The target is a STAS domain-containing protein from Georgenia, or possibly one domain of it. Its binding site combines helices and loops, with hydrophobic side chains bordered by charged ones.

Target sequence: MARAQEAGWVSVLASETATRLVLTGELDEAVIHDLRAAVDAAARRALPTEIDARNVTFMDSSSVAALTRLAARLSTRPRLIEPPELLRFLLDVTKLDEAMDVVEQDPGFVGEPLHRKPDVTPA

The starting binder, a 67-residue miniprotein: SRRYRRFDEEAAENIRRYLSQEDLSAEDLERVLDELLRYYRHAKERGEDTSAVERLIARAFERWLAA

In silico complex, binder last:
Amino acid sequence: MARAQEAGWVSVLASETATRLVLTGELDEAVIHDLRAAVDAAARRALPTEIDARNVTFMDSSSVAALTRLAARLSTRPRLIEPPELLRFLLDVTKLDEAMDVVEQDPGFVGEPLHRKPDVTPA
Amino acid sequence: SRRYRRFDEEAAENIRRYLSQEDLSAEDLERVLDELLRYYRHAKERGEDTSAVERLIARAFERWLAA
Repeated sequence: MARAQEAGWVSVLASETATRLVLTGELDEAVIHDLRAAVDAAARRALPTEIDARNVTFMDSSSVAALTRLAARLSTRPRLIEPPELLRFLLDVTKLDEAMDVVEQDPGFVGEPLHRKPDVTPA
Repeated sequence: SRRYRRFDEEAAENIRRYLSQEDLSAEDLERVLDELLRYYRHAKERGEDTSAVERLIARAFERWLAA
């Protein structure tokens, strides 16, 4: 219910052609290391990257900076999937809307959580 | 436990005056930004008007990006 919305969560999903970051809840000091690790993983993959932030309820300045650095490291503009009002406001005031594309309708993502697994089954 | 007060005209004026200083460091601006962002989140959760805090956030980010 509403209590879980305070806990931040960062996931990285990977396919052969794309990376998706899934951001949920409060993005602050409690999860900044996870967010930076996800940003680094996405940047290292160097594939088209999507950011699903529809369930983000808060972002502090460090989290904004991490997303800014991601956009600067990628060769194509990351796609921000269905951003909530908070994030749309932040894109406008930080000018991140000049470095990202907003996608109003989630096209879907078929991929696996990114982790170092020696046993990987191809899709 | 932390208690967030309503964002009123006095709070807005104090922060606006603070942000008028030209010698604020990036760290100073980050602290103000993070406080303002928490006010914004809290006001949104309570259905309160956020227009005053939004204007201050925009100004703080503008300064922060220039620092």

The binder's second and third helices face a surface that includes the target's Phe58, Ser61, Phe89 and Val93. All structures and changes in binding described here are computed; none is measured. Each design is compared with the parent sequence, meaning the best one so far, and every swap is in the binder.

## Position 44

What does K44V do in the second helix?

Computed binding holds about level, and the parent sequence stays. Lys44 forms a salt bridge with the target's Glu85, whereas valine makes no lasting contact. The binder's Trp64 also loses touch with the target's Ser61. The bridge appears dispensable.

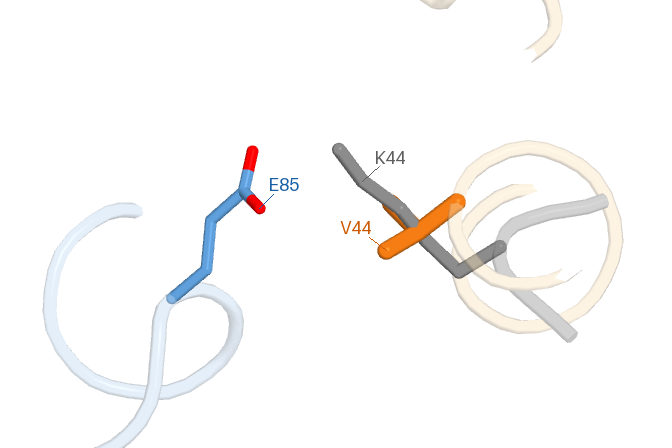
K44V beside the target's Glu85, with the old side chain gray, the new one orange and target residues blue. Dashes in these pictures mark polar contacts in a single prediction; the description keeps to bonds found in a majority of the models.

## Leucine at 54

How does E54L fare in the third helix?

Predicted affinity is about the same, so the swap is not kept. Glu54 rests against the target's Phe89, and leucine adds the target's Glu85 and Leu86. However, the binder shifts, gaining contacts through its Leu37 and Tyr40 while losing some through Ile57, Phe61 and Trp64. These may cancel out.

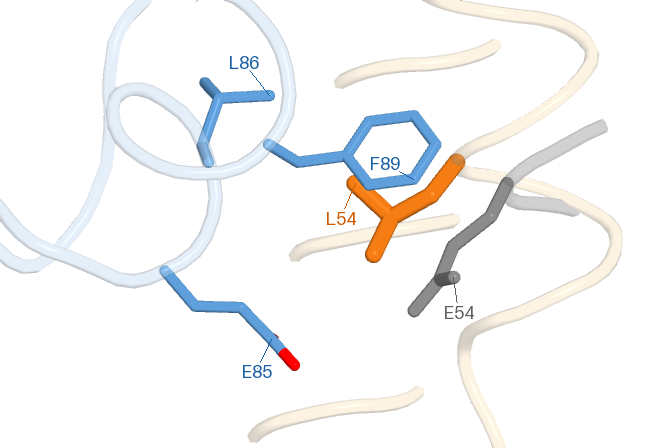
E54L with the target's Glu85, Leu86 and Phe89.

## Position 52

Does A52V, also in the third helix, make a difference?

Predicted binding scarcely moves, and the parent sequence stands. Neither alanine nor the bulkier valine keeps contact with the target.

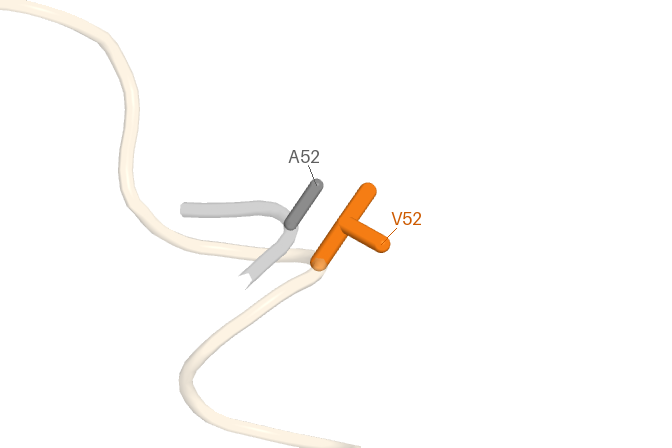
A52V, with no target residue near enough to draw.

## Positions 26 and 41

What happens with A26Y and R41Q in the second helix?

Computed binding goes up, and this design becomes the parent sequence. Position 26 has no stable contact before or after. Arg41 forms a salt bridge with the target's Glu26; glutamine instead hydrogen-bonds to Glu26 and the backbone of the target's Thr57, still lying against its Phe58.

Meanwhile, the binder's Arg38 gains salt bridges to the target's Glu26 and Asp28. This polar network may explain the gain, though neither swap is tested alone.

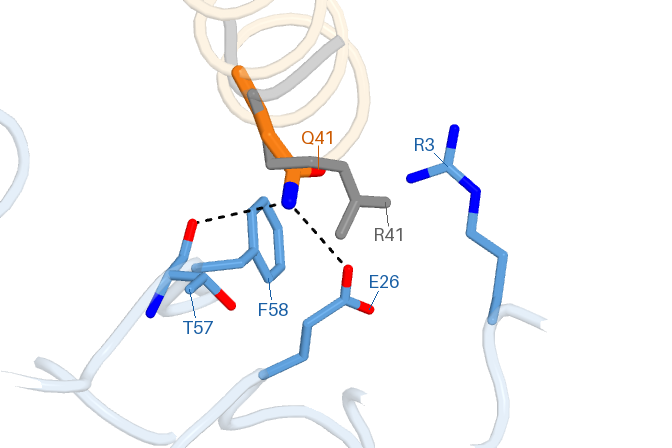
R41Q with the target's Arg3, Glu26, Thr57 and Phe58.

## Positions 38 and 57

What comes of pairing R38H with I57A?

The pair is predicted to weaken binding sharply and is dropped. In the second helix, His38 keeps arginine's contact with the target's Phe58 but loses the bridges to its Glu26 and Asp28. In the third, Ala57 only grazes the target's Phe89, which isoleucine leans against. Either loss could contribute.

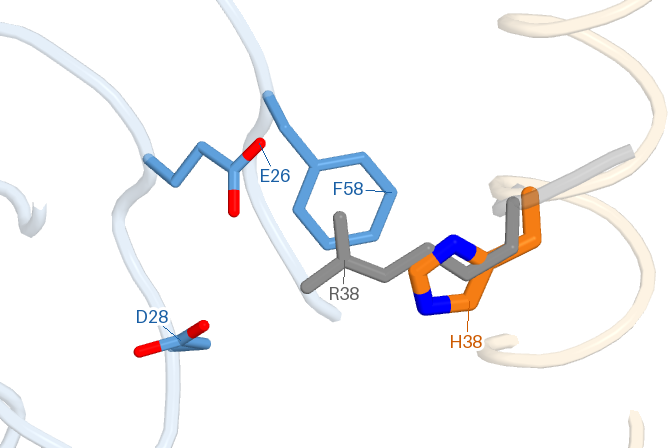
R38H with the target's Glu26, Asp28 and Phe58.

## Positions 45 and 49

Do E45A and D49S affect the complex?

They are computed to be roughly neutral and are not retained. They remove negative charges from the second helix and the following loop, where neither old nor new side chains engage the target consistently.

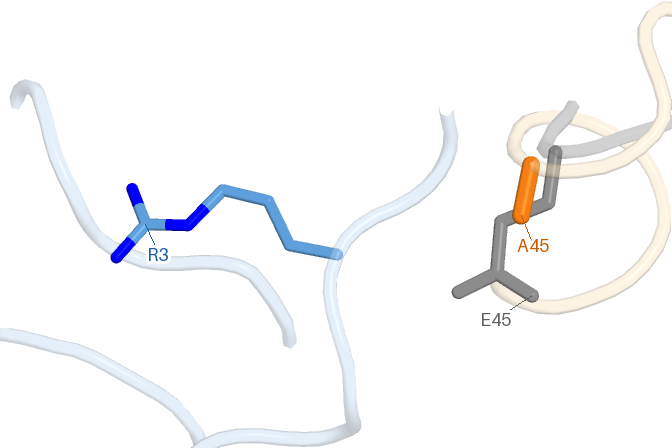
E45A near the target's Arg3.

## Position 40

What follows from Y40R in the second helix?

Predicted affinity is higher, and Arg40 joins the parent sequence. Tyrosine lies against the target's Leu86 and Phe89. Arginine gives up Leu86, keeps Phe89 and forms a salt bridge with the target's Glu85. Its long stem and charged tip seem to suit an aromatic ring next to an acid, even though the binder's Glu54 now sits near the like-charged Glu85.

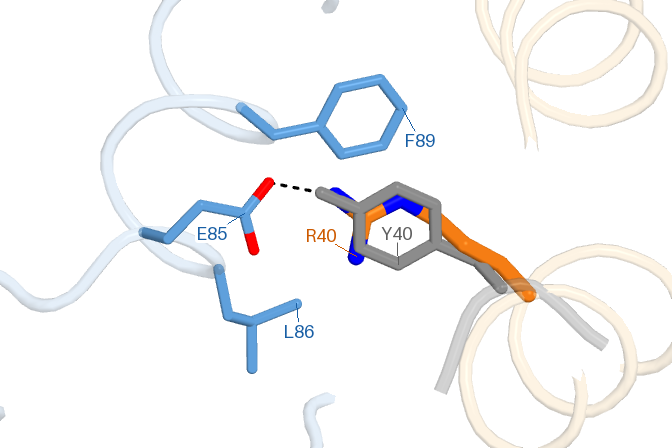
Y40R with the target's Glu85, Leu86 and Phe89.

## Position 33

What is the effect of L33D in the second helix?

It is predicted to destabilize the complex severely and is discarded. Leu33 nestles against the target's Ser61, but with aspartate the binder has no reliable placement. Plausibly, a charge is costly to bury here, especially near the target's Asp60.

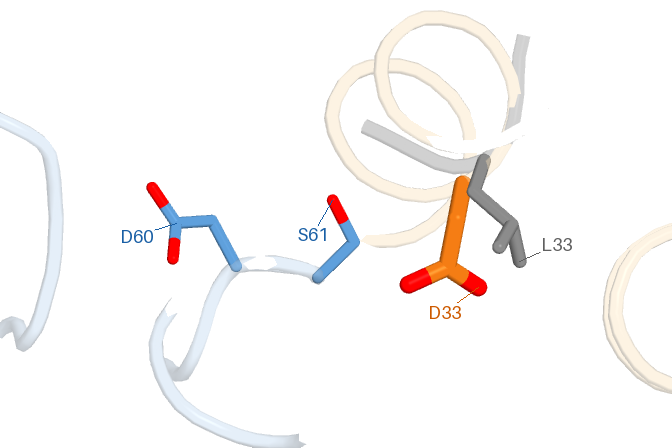
L33D, overlaid on the earlier pose, with the target's Asp60 and Ser61.

## Positions 4 and 54

How do Y4A and E54R perform together?

Computed binding goes down, so the parent sequence remains. Loop position 4 makes no regular target contact either way. Arg54 retains the contact with the target's Phe89 and turns a like-charge pairing with its Glu85 into a salt bridge. That looks helpful, so the contacts do not explain the decline, and either swap could be responsible.

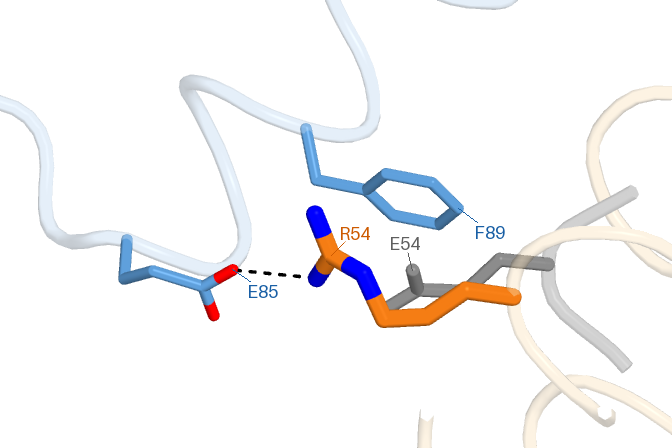
E54R with the target's Glu85 and Phe89.

## Positions 34 and 54

Where do D34L and E54D lead?

Predicted affinity is far lower, and both are rejected. The binder's Asp34, in the second helix, hydrogen-bonds to the side chain and backbone of the target's Ser61 despite lying near its Asp60. Leucine's side chain cannot make those bonds, and Asp54 has less reach toward the target's Phe89 than glutamate. No dependable pose emerges, so either explanation is tentative.

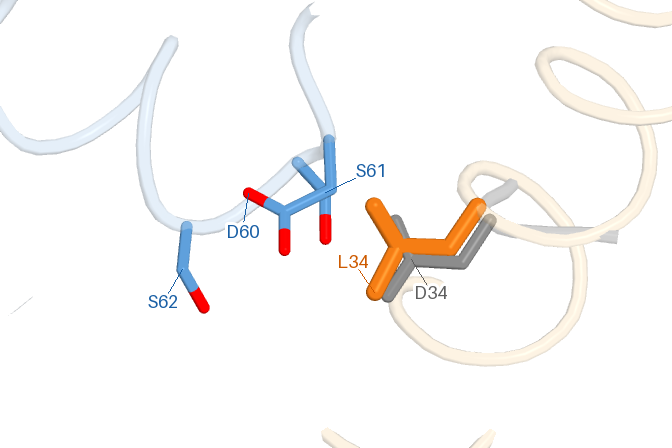
D34L, superimposed on the earlier pose, with the target's Asp60, Ser61 and Ser62.

## Positions 37 and 57

What about L37F with I57V?

This combination is computed to be unfavorable and is set aside. In the second helix, Phe37 keeps leucine's contacts with the target's Phe58 and Asp60 and adds its Leu90. Val57 touches the target's Val93 as well as Phe89. But the binder's Phe61 loses the target's Leu90, and its Leu65 loses the target's Thr94, suggesting that the new contacts disturb existing packing.

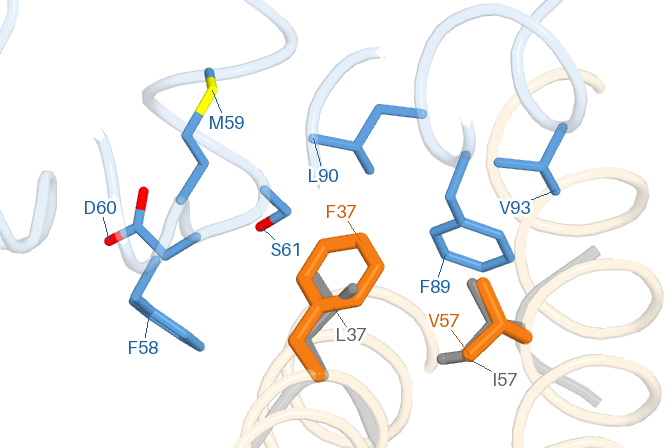
L37F and I57V with the target's Phe58, Met59, Asp60, Ser61, Phe89, Leu90 and Val93.

## Phenylalanine at 54

What does E54F bring?

Computed binding goes down steeply, and Glu54 stays. The ring touches the target's Val93 in addition to Phe89, but the binder's Arg40 loses its bridge to the target's Glu85, and its Asp34 no longer sits close to the target's Asp60. Since leucine is tolerated here in an earlier parent sequence, the ring's bulk or the lost bridge seems a likelier cause than hydrophobicity itself.

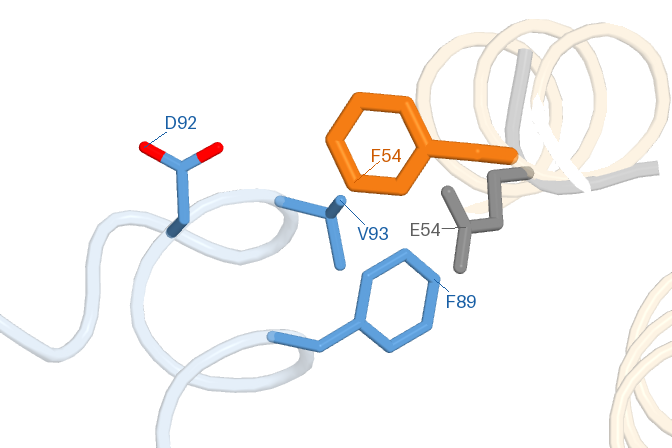
E54F with the target's Phe89, Asp92 and Val93.

## Positions 37 and 40

How does the binder respond to L37E and R40H?

The swaps are predicted to weaken binding greatly and go no further. The binder adopts a different pose in which neither position holds the target. Gone are Leu37's contacts with the target's Phe58 and Asp60, and Arg40's with its Glu85 and Phe89. Glutamate may be repelled by Asp60, while histidine is shorter than arginine and mostly uncharged.

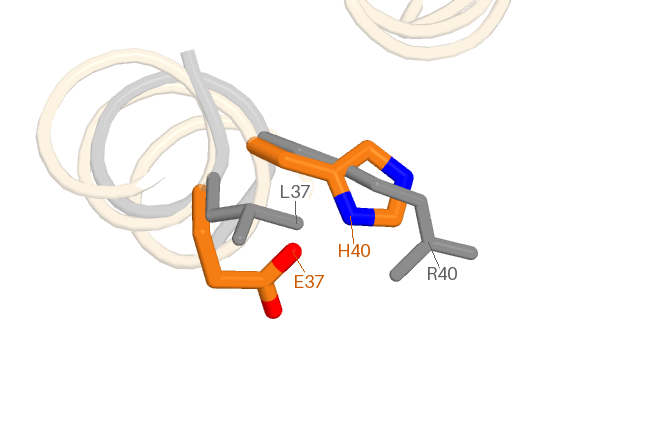
L37E and R40H, with the old binder overlaid on the new pose and no target residue close enough to draw.

## Methionine at 38

What does R38M do by itself?

Predicted affinity is essentially unchanged, as is the parent sequence. Methionine stays against the target's Phe58 but gives up the bridges to its Glu26 and Asp28. Those bridges therefore seem replaceable, which suggests that the earlier drop with R38H and I57A comes from histidine's shape, the smaller residue at 57, or both.

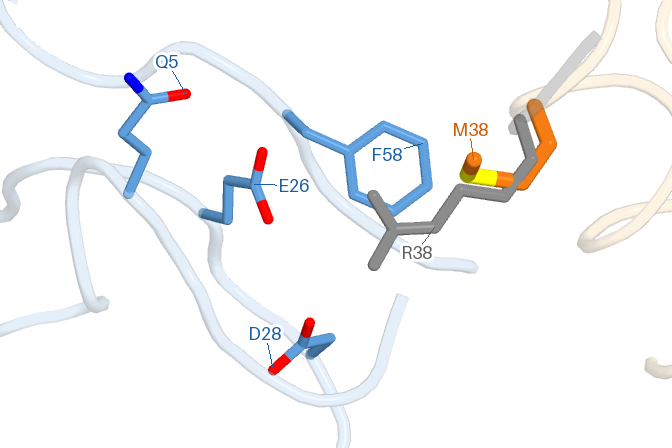
R38M with the target's Gln5, Glu26, Asp28 and Phe58.

## Position 4

Does Y4F matter?

Computed binding is much as before, and tyrosine stays. The swap removes a hydroxyl from a binder loop residue that has no persistent target contact in either form.

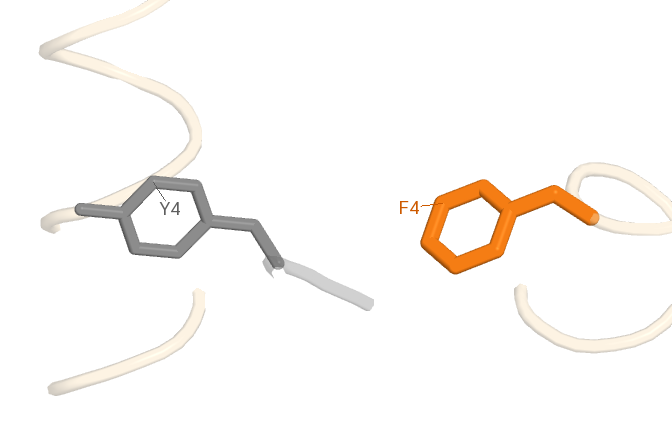
Y4F, with the old binder placed on the new pose and no target residue within drawing range.

## Positions 30 and 62

What results from E30S and E62D?

Together they are predicted to stabilize the complex, and both enter the parent sequence. In the second helix, Glu30 brushes the target's Ser61 and Ser62, while serine brushes only Ser61. In the third, Asp62 forms a salt bridge with the target's Lys95 that glutamate does not. The binder's Trp64 also gains contact with the target's Val64. The bridge is a plausible contributor, but the swaps are not tested separately.

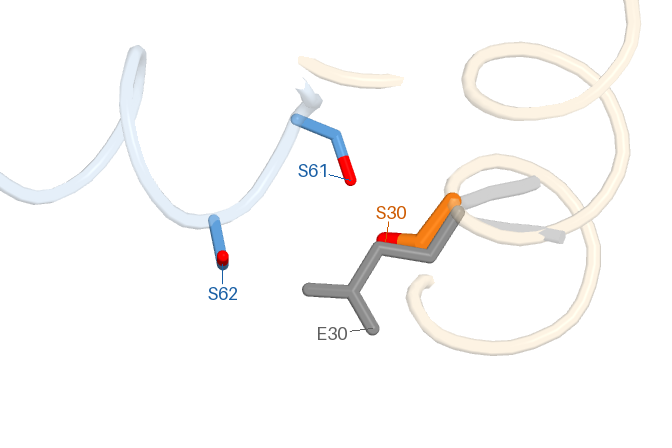
E30S with the target's Ser61 and Ser62.

## Positions 26 and 57

How do Y26L and I57L compare?

Predicted binding is about equal, so neither is adopted. Leu26 loses tyrosine's faint contact with the target's Ala65. Leu57 meets the target's Phe89 just as isoleucine does, consistent with a place for a hydrophobic side chain of this size.

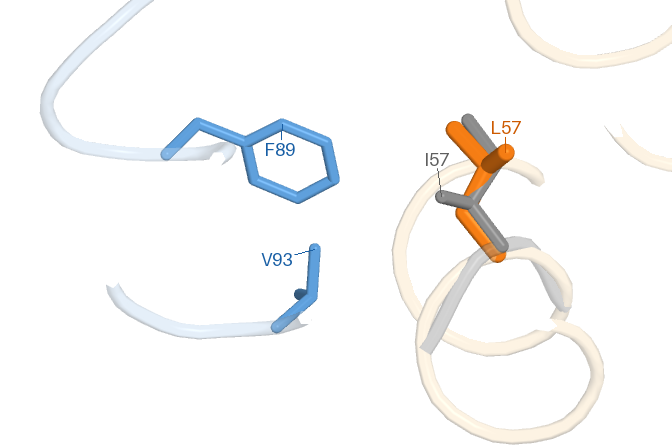
I57L with the target's Phe89 and Val93.

## Positions 3 and 51

What do R3Y and S51T change?

Computed binding shows no clear change, and the parent sequence is kept. Neither binder position, one in a loop and one in the third helix, has a sustained target contact before or after.

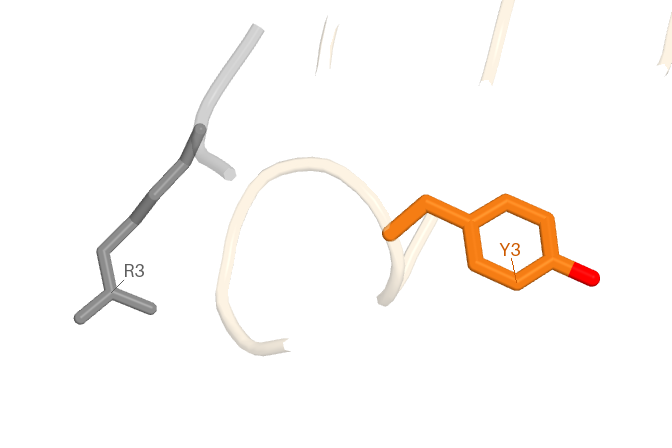
R3Y, with the old binder aligned to the new pose and no target residue nearby to draw.

## What the target wants

The best design carries A26Y, E30S, Y40R, R41Q and E62D. Its predicted affinity is far higher than the starting binder's, and its interface is modelled with confidence.

Final sequence: SRRYRRFDEEAAENIRRYLSQEDLSYEDLSRVLDELLRYRQHAKERGEDTSAVERLIARAFDRWLAA

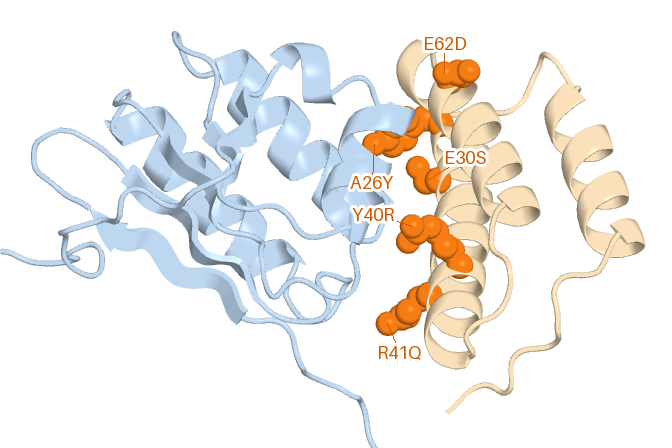
The final complex, with the target pale blue, the binder pale orange and side chains that differ from the start as orange spheres.

The predictions favor a hydrophobic center: the binder's Leu33 against the target's Ser61, Leu37 against its Phe58, and isoleucine or leucine at 57 against its Phe89. The binder's Ala58, Phe61, Trp64 and Leu65 extend this surface over the target's Val64, Ala65, Leu90, Val93 and Thr94, although none is varied.

Around that center, they favor well-placed polar groups, most clearly the binder's Arg40 reaching the target's Glu85. The best design also pairs its Asp34 with the target's Ser61, Gln41 with the target's Glu26, and Asp62 with the target's Lys95, though none is tested alone. Binder position 38 accepts arginine or methionine against the target's Phe58.

The predictions argue against aspartate at binder position 33 and phenylalanine at 54. Paired swaps also counsel caution with an acid or a ring at 37, histidine at 38 or 40, leucine at 34, arginine or aspartate at 54, and smaller side chains at 57. An added contact or salt bridge does not guarantee better predicted binding, particularly when neighboring contacts are lost.